# Mutating a nanobody against a Xanthobacter RelE/ParE toxin

The target was a RelE/ParE family toxin from a type II toxin-antitoxin system of Xanthobacter, and the sequence used may be one domain of it.

Target sequence: MRIVFRARALRHLREIEHYIGQDNPKAAAKVIVRLETAINILADHPFSAPAGTVAGTRQLTLPGSPYLVVYRVVGEEITILAVLHASRRIRS

The site spanned several strands, their neighbouring loops and part of a helix, mixing nonpolar side chains with many arginines. The binder was a 121-residue nanobody (VHH), numbered sequentially along its chain rather than by an antibody scheme.

Starting design: QVQLQESGGGLVQAGGSLRLSCAASGRTSSIILTGWYRQAPGKERELVATITSNGPTYYADSVRGRFTIARDNAKNTVYLQMNSLNPEDTAVYYCNALVLDEEDEDVYEYWGQGTQVTVSS

Predicted complex (target, then binder):
């Protein structure tokens, strides 16, 4: 299946990379790779993450991390709605 | 719109336990993540624990094994059970919720007023 990012989800990724990268660019790159890897698995397993409380959405968590990916499956596309870090104030 | 109210803070001796509550009201069905944060005097606010609307939890290293976050969906309340407290846990504890708005699909953040936890030696 095809993965598409909402503009805000791309902004969330850039904000995460920037926030971590100010102190540790290698750690920032590693986090981004880990997030992208987890998201890309959805292309083959679009329903593997549990449904969220908001209708039509699913929530992918990365084990042992504060990251949450909110997405939906529409037709043959997976749309990434948000990439959230619990310790960062991420706003639309 | 979501309103959050913390309770359960107070004074406790080192080694003791305390349970914080965060009661949510308003459009609570749209909450996707609830978290506890704390801020000690002169320090930045830091993450303590989170729980997603569908169950998964996360803990900061400093509290892992001592603190437990849990949710009671019937009461729209998230709890933070704090065991084996030490003076370094002294802080104002804040509840935070992330809400996904169904209409515009944006994420909004809401904070409680905070509750003081003081651990004496």

All structures and binding outcomes here were computed, not measured. Each step made one mutation in the running best, initially the starting design, and was compared with it.

## Step 1: p.Val107Pro

This CDR3 mutation reduced predicted binding. Val107 had rested against target Leu84, and the proline variant had no reliable pose. Proline restricts the backbone and lacks an amide hydrogen, which may have disturbed the loop. The starting design was kept.

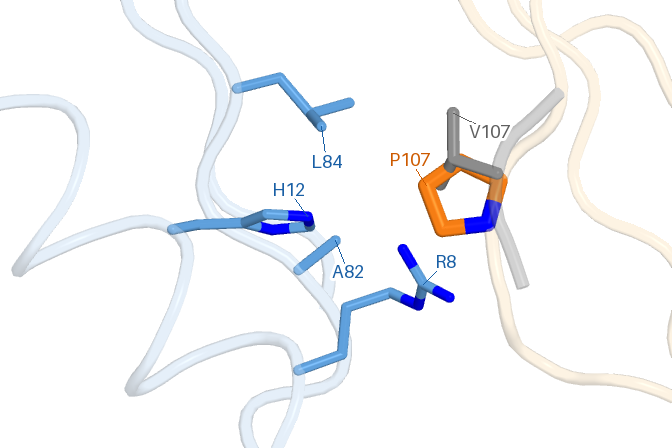
p.Val107Pro near target Arg8, His12, Ala82 and Leu84, with the old side chain gray, the new one orange and target residues blue. The close-ups each come from a single predicted structure, whose polar contacts are dashed; the text follows the consensus of the predictions, so the two can differ.

## Step 2: p.Leu100Phe

Predicted affinity fell with this CDR3 mutation, and it was dropped. Leu100 had touched target Val54. Phenylalanine offered more nonpolar surface, but the complex could not be modelled with confidence, so the contacts gave no explanation.

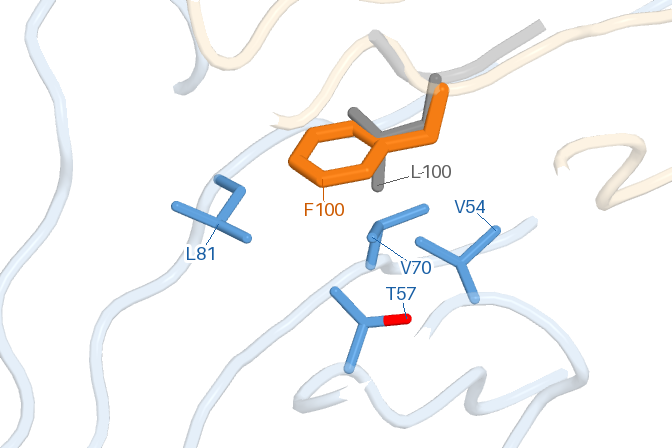
p.Leu100Phe near target Val54, Thr57, Val70 and Leu81.

## Step 3: p.Ile31Leu

Computed binding went down after this CDR1 mutation, which was discarded. Ile31 had hydrogen-bonded to target Thr53 through its backbone, and the variant's placement was uncertain. Leucine could in principle make the same bond, so any effect of moving the side-chain branch was probably indirect.

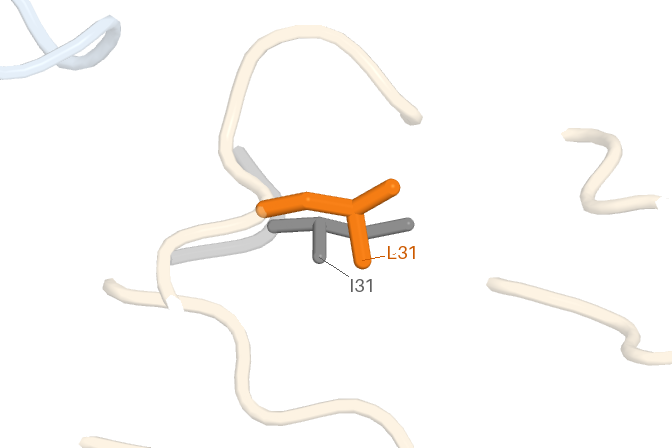
p.Ile31Leu, with no target residue close enough to be drawn.

## Step 4: p.Glu109Asp

Predicted binding was essentially unchanged by this CDR3 mutation, and the starting design stayed. Glu109 had lain against target Arg89 and formed a salt bridge with it, whereas the shorter aspartate made no lasting contact. Binder Asn54 also lost its hydrogen bond to the target's Ala51 backbone. Neither interaction seemed essential at this stage.

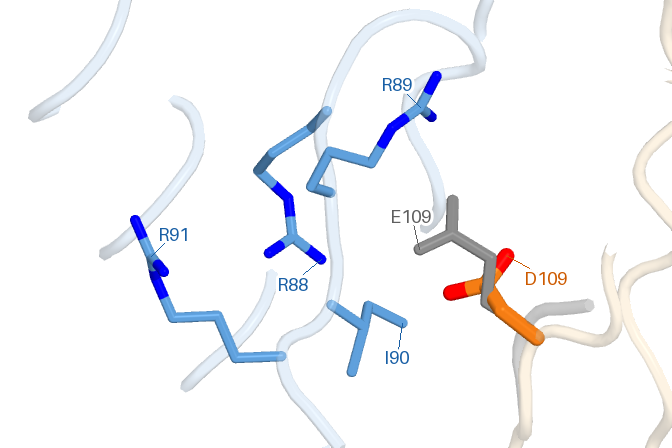
p.Glu109Asp near target Arg88, Arg89, Ile90 and Arg91.

## Step 5: p.Tyr58Leu

In CDR2, this mutation lowered predicted affinity and was set aside. Tyr58 had covered the target loop of Gly64, Ser65 and Pro66, and no dependable pose emerged with leucine. A broad, flat ring probably suited that stretch of backbone and proline better than a branched aliphatic group.

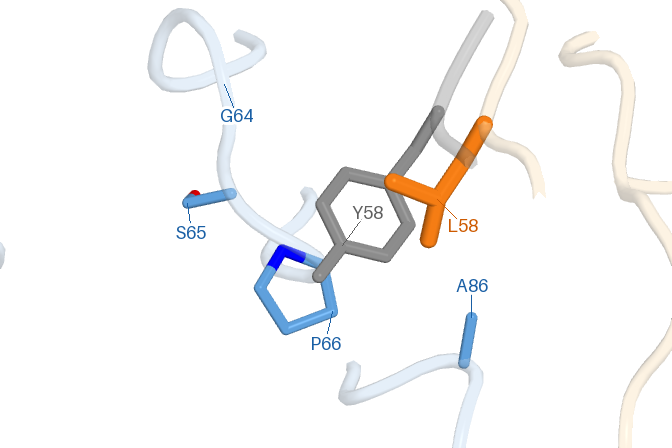
p.Tyr58Leu near target Gly64, Ser65, Pro66 and Ala86.

## Step 6: p.Ser30Tyr

This CDR1 mutation was expected to reduce affinity and was not kept. Ser30 had only grazed target Val54. The much larger tyrosine may have been hard to accommodate, but the modelled complex was too uncertain to show why.

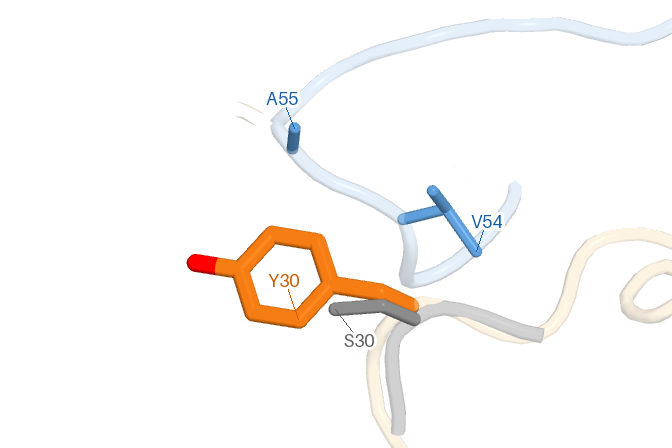
p.Ser30Tyr near target Val54 and Ala55.

## Step 7: p.Ser53Ala

Predicted affinity was lower with this CDR2 mutation, so the starting design remained. Binder Ser53 had sat against target Thr53 and hydrogen-bonded to both it and Gln59. The alanine variant had no trustworthy pose. Since only the hydroxyl was removed, that group probably helped anchor the loop on this polar patch.

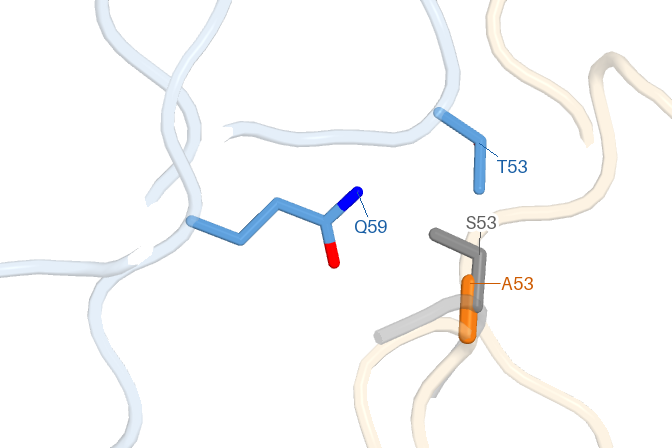
p.Ser53Ala near target Thr53 and Gln59.

## Step 8: p.Leu33Met

This CDR1 mutation improved predicted binding and became the running best. Leu33 had touched target Ala86, whereas Met33 met Leu68, and neighbouring binder Ile32 gained contact with Leu68 too. The longer, more flexible methionine may have let the loop settle against this nonpolar strand residue.

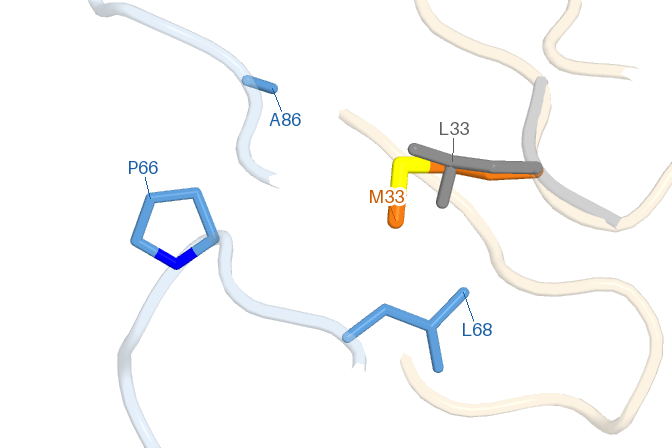
p.Leu33Met near target Pro66, Leu68 and Ala86.

## Step 9: p.Ile32Thr

Predicted affinity rose with this CDR1 mutation, which was carried forward alongside Met33. Ile32 had contacted target Leu68 and Leu84. Thr32 kept Leu84 and hydrogen-bonded to target Thr53, while the backbones of binder Ser29 and Ile31 let go of that residue.

Elsewhere, binder Asn54 gained a hydrogen bond to target Gln59, and binder Leu47 exchanged target Ser87 for Pro66. Threonine, branched like isoleucine but smaller and bearing a hydroxyl, plausibly suited this boundary between polar and nonpolar surface.

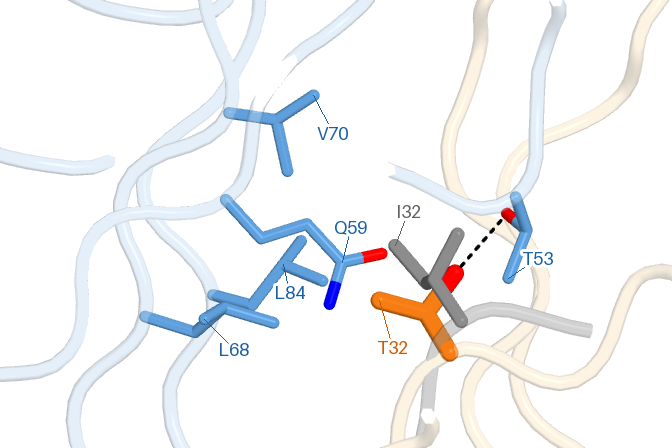
p.Ile32Thr near target Thr53, Gln59, Leu68, Val70 and Leu84.

## Step 10: p.Tyr58His

Computed binding went down with this CDR2 mutation, and tyrosine was retained. His58 still reached target Ser65 and Pro66 but missed Gly64, and binder Leu47 lost Pro66. The smaller, more polar ring apparently covered the loop less well.

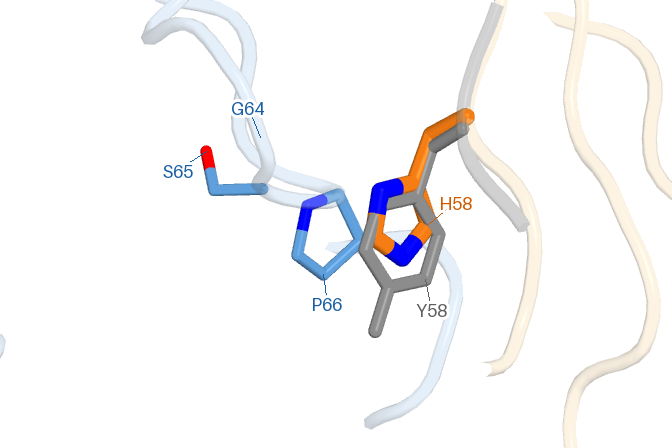
p.Tyr58His near target Gly64, Ser65 and Pro66.

## Step 11: p.Tyr58Phe

This mutation left predicted binding about the same, and the running best kept Tyr58. Phe58 preserved the contacts with target Gly64, Ser65 and Pro66, although binder Leu47 lost Ala86. Together with the leucine and histidine variants, this suggested that the six-membered aromatic ring mattered more than the hydroxyl.

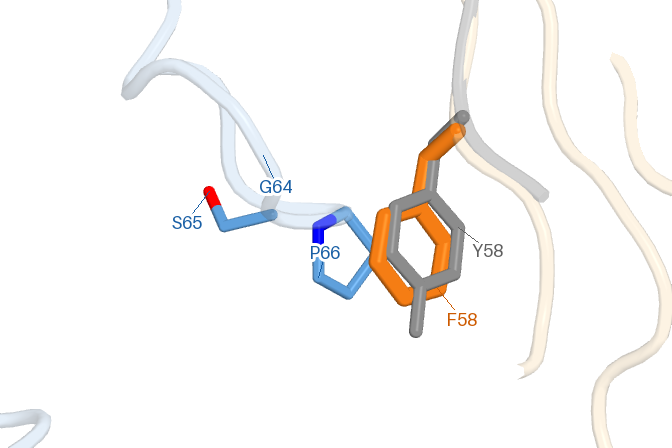
p.Tyr58Phe near target Gly64, Ser65 and Pro66.

## Step 12: p.Asp104Ala

Predicted binding was reduced by this CDR3 mutation, which was dropped. Asp104 had merely brushed target Arg8, and Ala104 instead contacted Leu81. However, binder Glu105 lost its salt bridge to target Arg72, and binder Asp106 stopped resting against Arg8. The aspartate may have helped position its acidic neighbours, or supplied useful charge near the arginines.

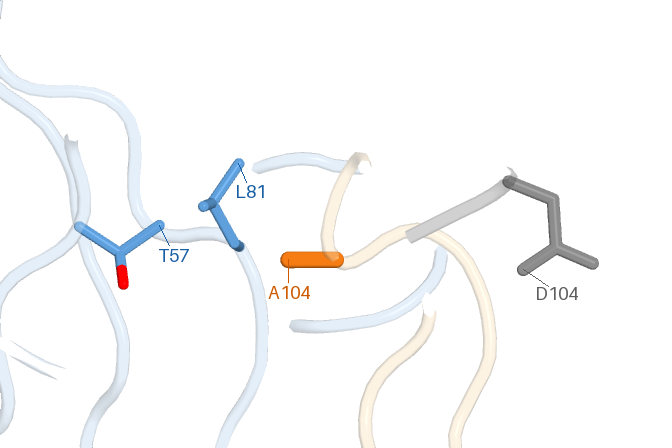
p.Asp104Ala near target Thr57 and Leu81, with the old binder laid onto the new pose.

## Step 13: p.Asn54Thr

With this CDR2 mutation, predicted affinity fell, so asparagine stayed. Asn54 had touched target Pro50 and hydrogen-bonded to Gln59 and the Ala51 backbone. Thr54 kept only the Pro50 contact, and binder Leu47 lost target Pro66. Threonine probably lacked the reach and geometry of the amide.

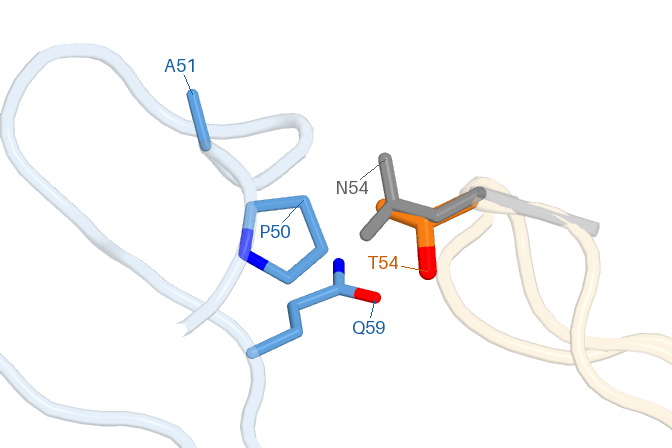
p.Asn54Thr near target Pro50, Ala51 and Gln59.

## Step 14: p.Asn54His

Predicted affinity was far lower with histidine at the same position, and it was discarded. No credible pose replaced the asparagine's contacts with target Pro50, Ala51 and Gln59. Both replacements could form hydrogen bonds, so the site seemed to depend on asparagine's particular size and shape.

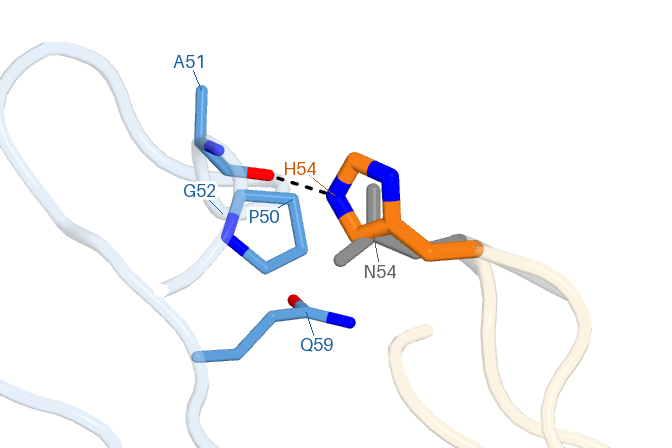
p.Asn54His near target Pro50, Ala51, Gly52 and Gln59.

## Step 15: p.Leu100Phe

On the running best carrying Thr32 and Met33, this CDR3 mutation improved predicted binding and was carried forward. Leu100 had reached only target Val54, while Phe100 spread across Val54, Val70, Leu81 and Ala82, a nonpolar patch suited to a large ring. Binder Thr32 and Thr52 gained contact with target Leu68, and binder Asp106 gained a salt bridge to Arg11, although binder Asn54 lost its bond to Gln59.

The same mutation had lowered predicted affinity in step 2. Only the CDR1 mutations distinguished the two backgrounds, so one or both may have seated the binder in a way that let the ring fit.

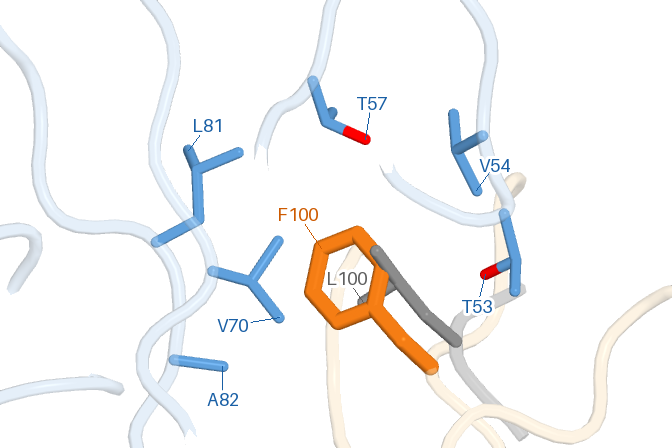
p.Leu100Phe near target Thr53, Val54, Thr57, Val70, Leu81 and Ala82.

## Step 16: p.Asp106Tyr

Computed binding dropped sharply with this CDR3 mutation, which was not kept. Asp106 had lain against the target helix, forming salt bridges with Arg8 and Arg11 and a hydrogen bond with His12. The tyrosine variant could not be placed reliably. A bulky, neutral ring was probably a poor substitute for a compact carboxylate among these basic residues.

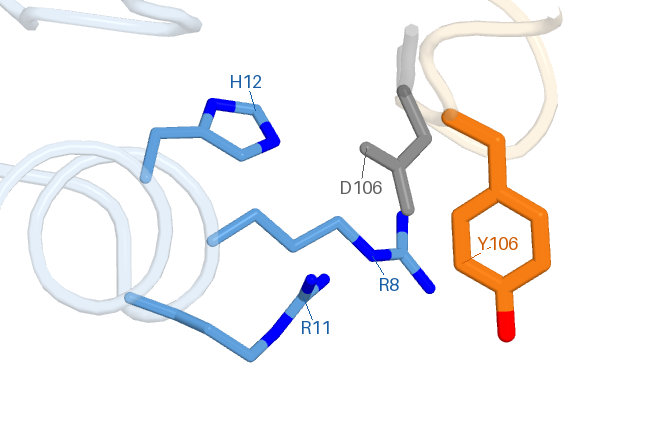
p.Asp106Tyr near target Arg8, Arg11 and His12.

## Step 17: p.Glu105Ile

This CDR3 mutation was expected to reduce affinity greatly, and glutamate was retained. Glu105 had formed salt bridges with target Arg6 and Arg72. Ile105 instead touched Leu81 and made a backbone hydrogen bond to Arg8. Binder Asp106 also lost its bonds to Arg11 and His12, and binder Val107 lost contact with His12. Removing the charge seemed to loosen this whole stretch of CDR3, which the new contacts did not offset.

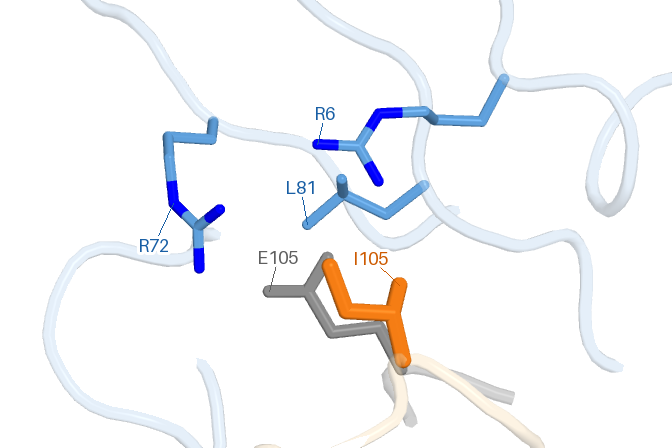
p.Glu105Ile near target Arg6, Arg72 and Leu81.

## Step 18: p.Leu98Phe

Predicted affinity was higher with this CDR3 mutation, and it became the running best. Leu98 had contacted target Leu84 alone, whereas Phe98 extended over Leu84, His85 and Ala86. In the framework, Tyr37 gained contact with target Ile90, and Arg45 formed a backbone-to-backbone hydrogen bond with it.

Binder Thr32 lost Leu68, Leu84 and its hydrogen bond to target Thr53, now simply resting against that threonine. The ring's wider coverage and the framework contacts presumably outweighed these losses.

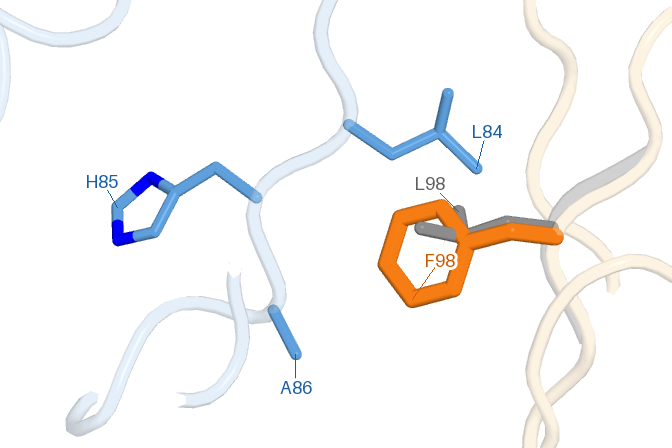
p.Leu98Phe near target Leu84, His85 and Ala86.

## The resulting design

The best design overall carried p.Ile32Thr, p.Leu33Met, p.Leu98Phe and p.Leu100Phe. Its predicted binding was much improved over the start, and its interface was modelled with confidence.

Final design: QVQLQESGGGLVQAGGSLRLSCAASGRTSSITMTGWYRQAPGKERELVATITSNGPTYYADSVRGRFTIARDNAKNTVYLQMNSLNPEDTAVYYCNAFVFDEEDEDVYEYWGQGTQVTVSS

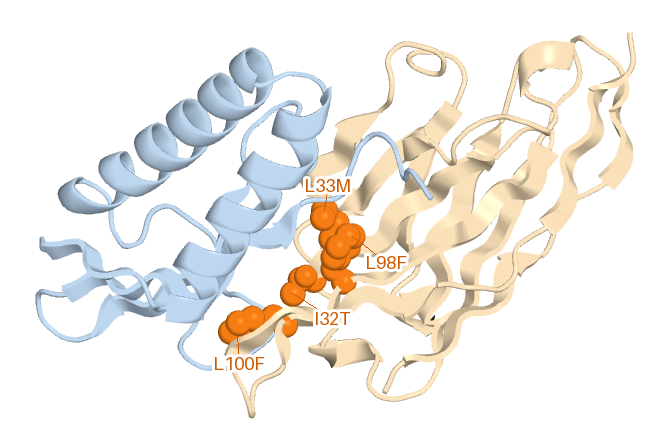
The whole final complex, with the target pale blue, the binder pale orange and the side chains that differ from the start as orange spheres.

## What the predictions favored against this target

In CDR3, the predictions favored aromatic rings on nonpolar surface: Phe98 over target Leu84 to Ala86, and Phe100 on Val54, Val70, Leu81 and Ala82. Beside them they favored acids, with Glu105 facing target Arg6 and Arg72, Asp106 facing Arg8, Arg11 and His12, and Asp104 in apparent support. Position 109 tolerated losing its salt bridge.

In CDR2, they favored small polar side chains, Ser53 and Asn54, near target Gln59 and Ala51, and tyrosine or phenylalanine at 58 against Gly64 to Pro66. In CDR1, they favored Thr32 and Met33, which ended up against target Thr53 and Ala86; Phe100 helped only once these were present. Framework Tyr37, Arg45, Leu47 and Trp111 met the target's Ala86 to Ile90 loop, but were never varied.

The mutations to avoid, on these predictions, were above all uncharged replacements at binder positions 105 and 106 and histidine at 54. Also disfavored were threonine at 54, alanine at 53 or 104, leucine or histidine at 58 and, in the starting design, proline at 107, tyrosine at 30 and leucine at 31.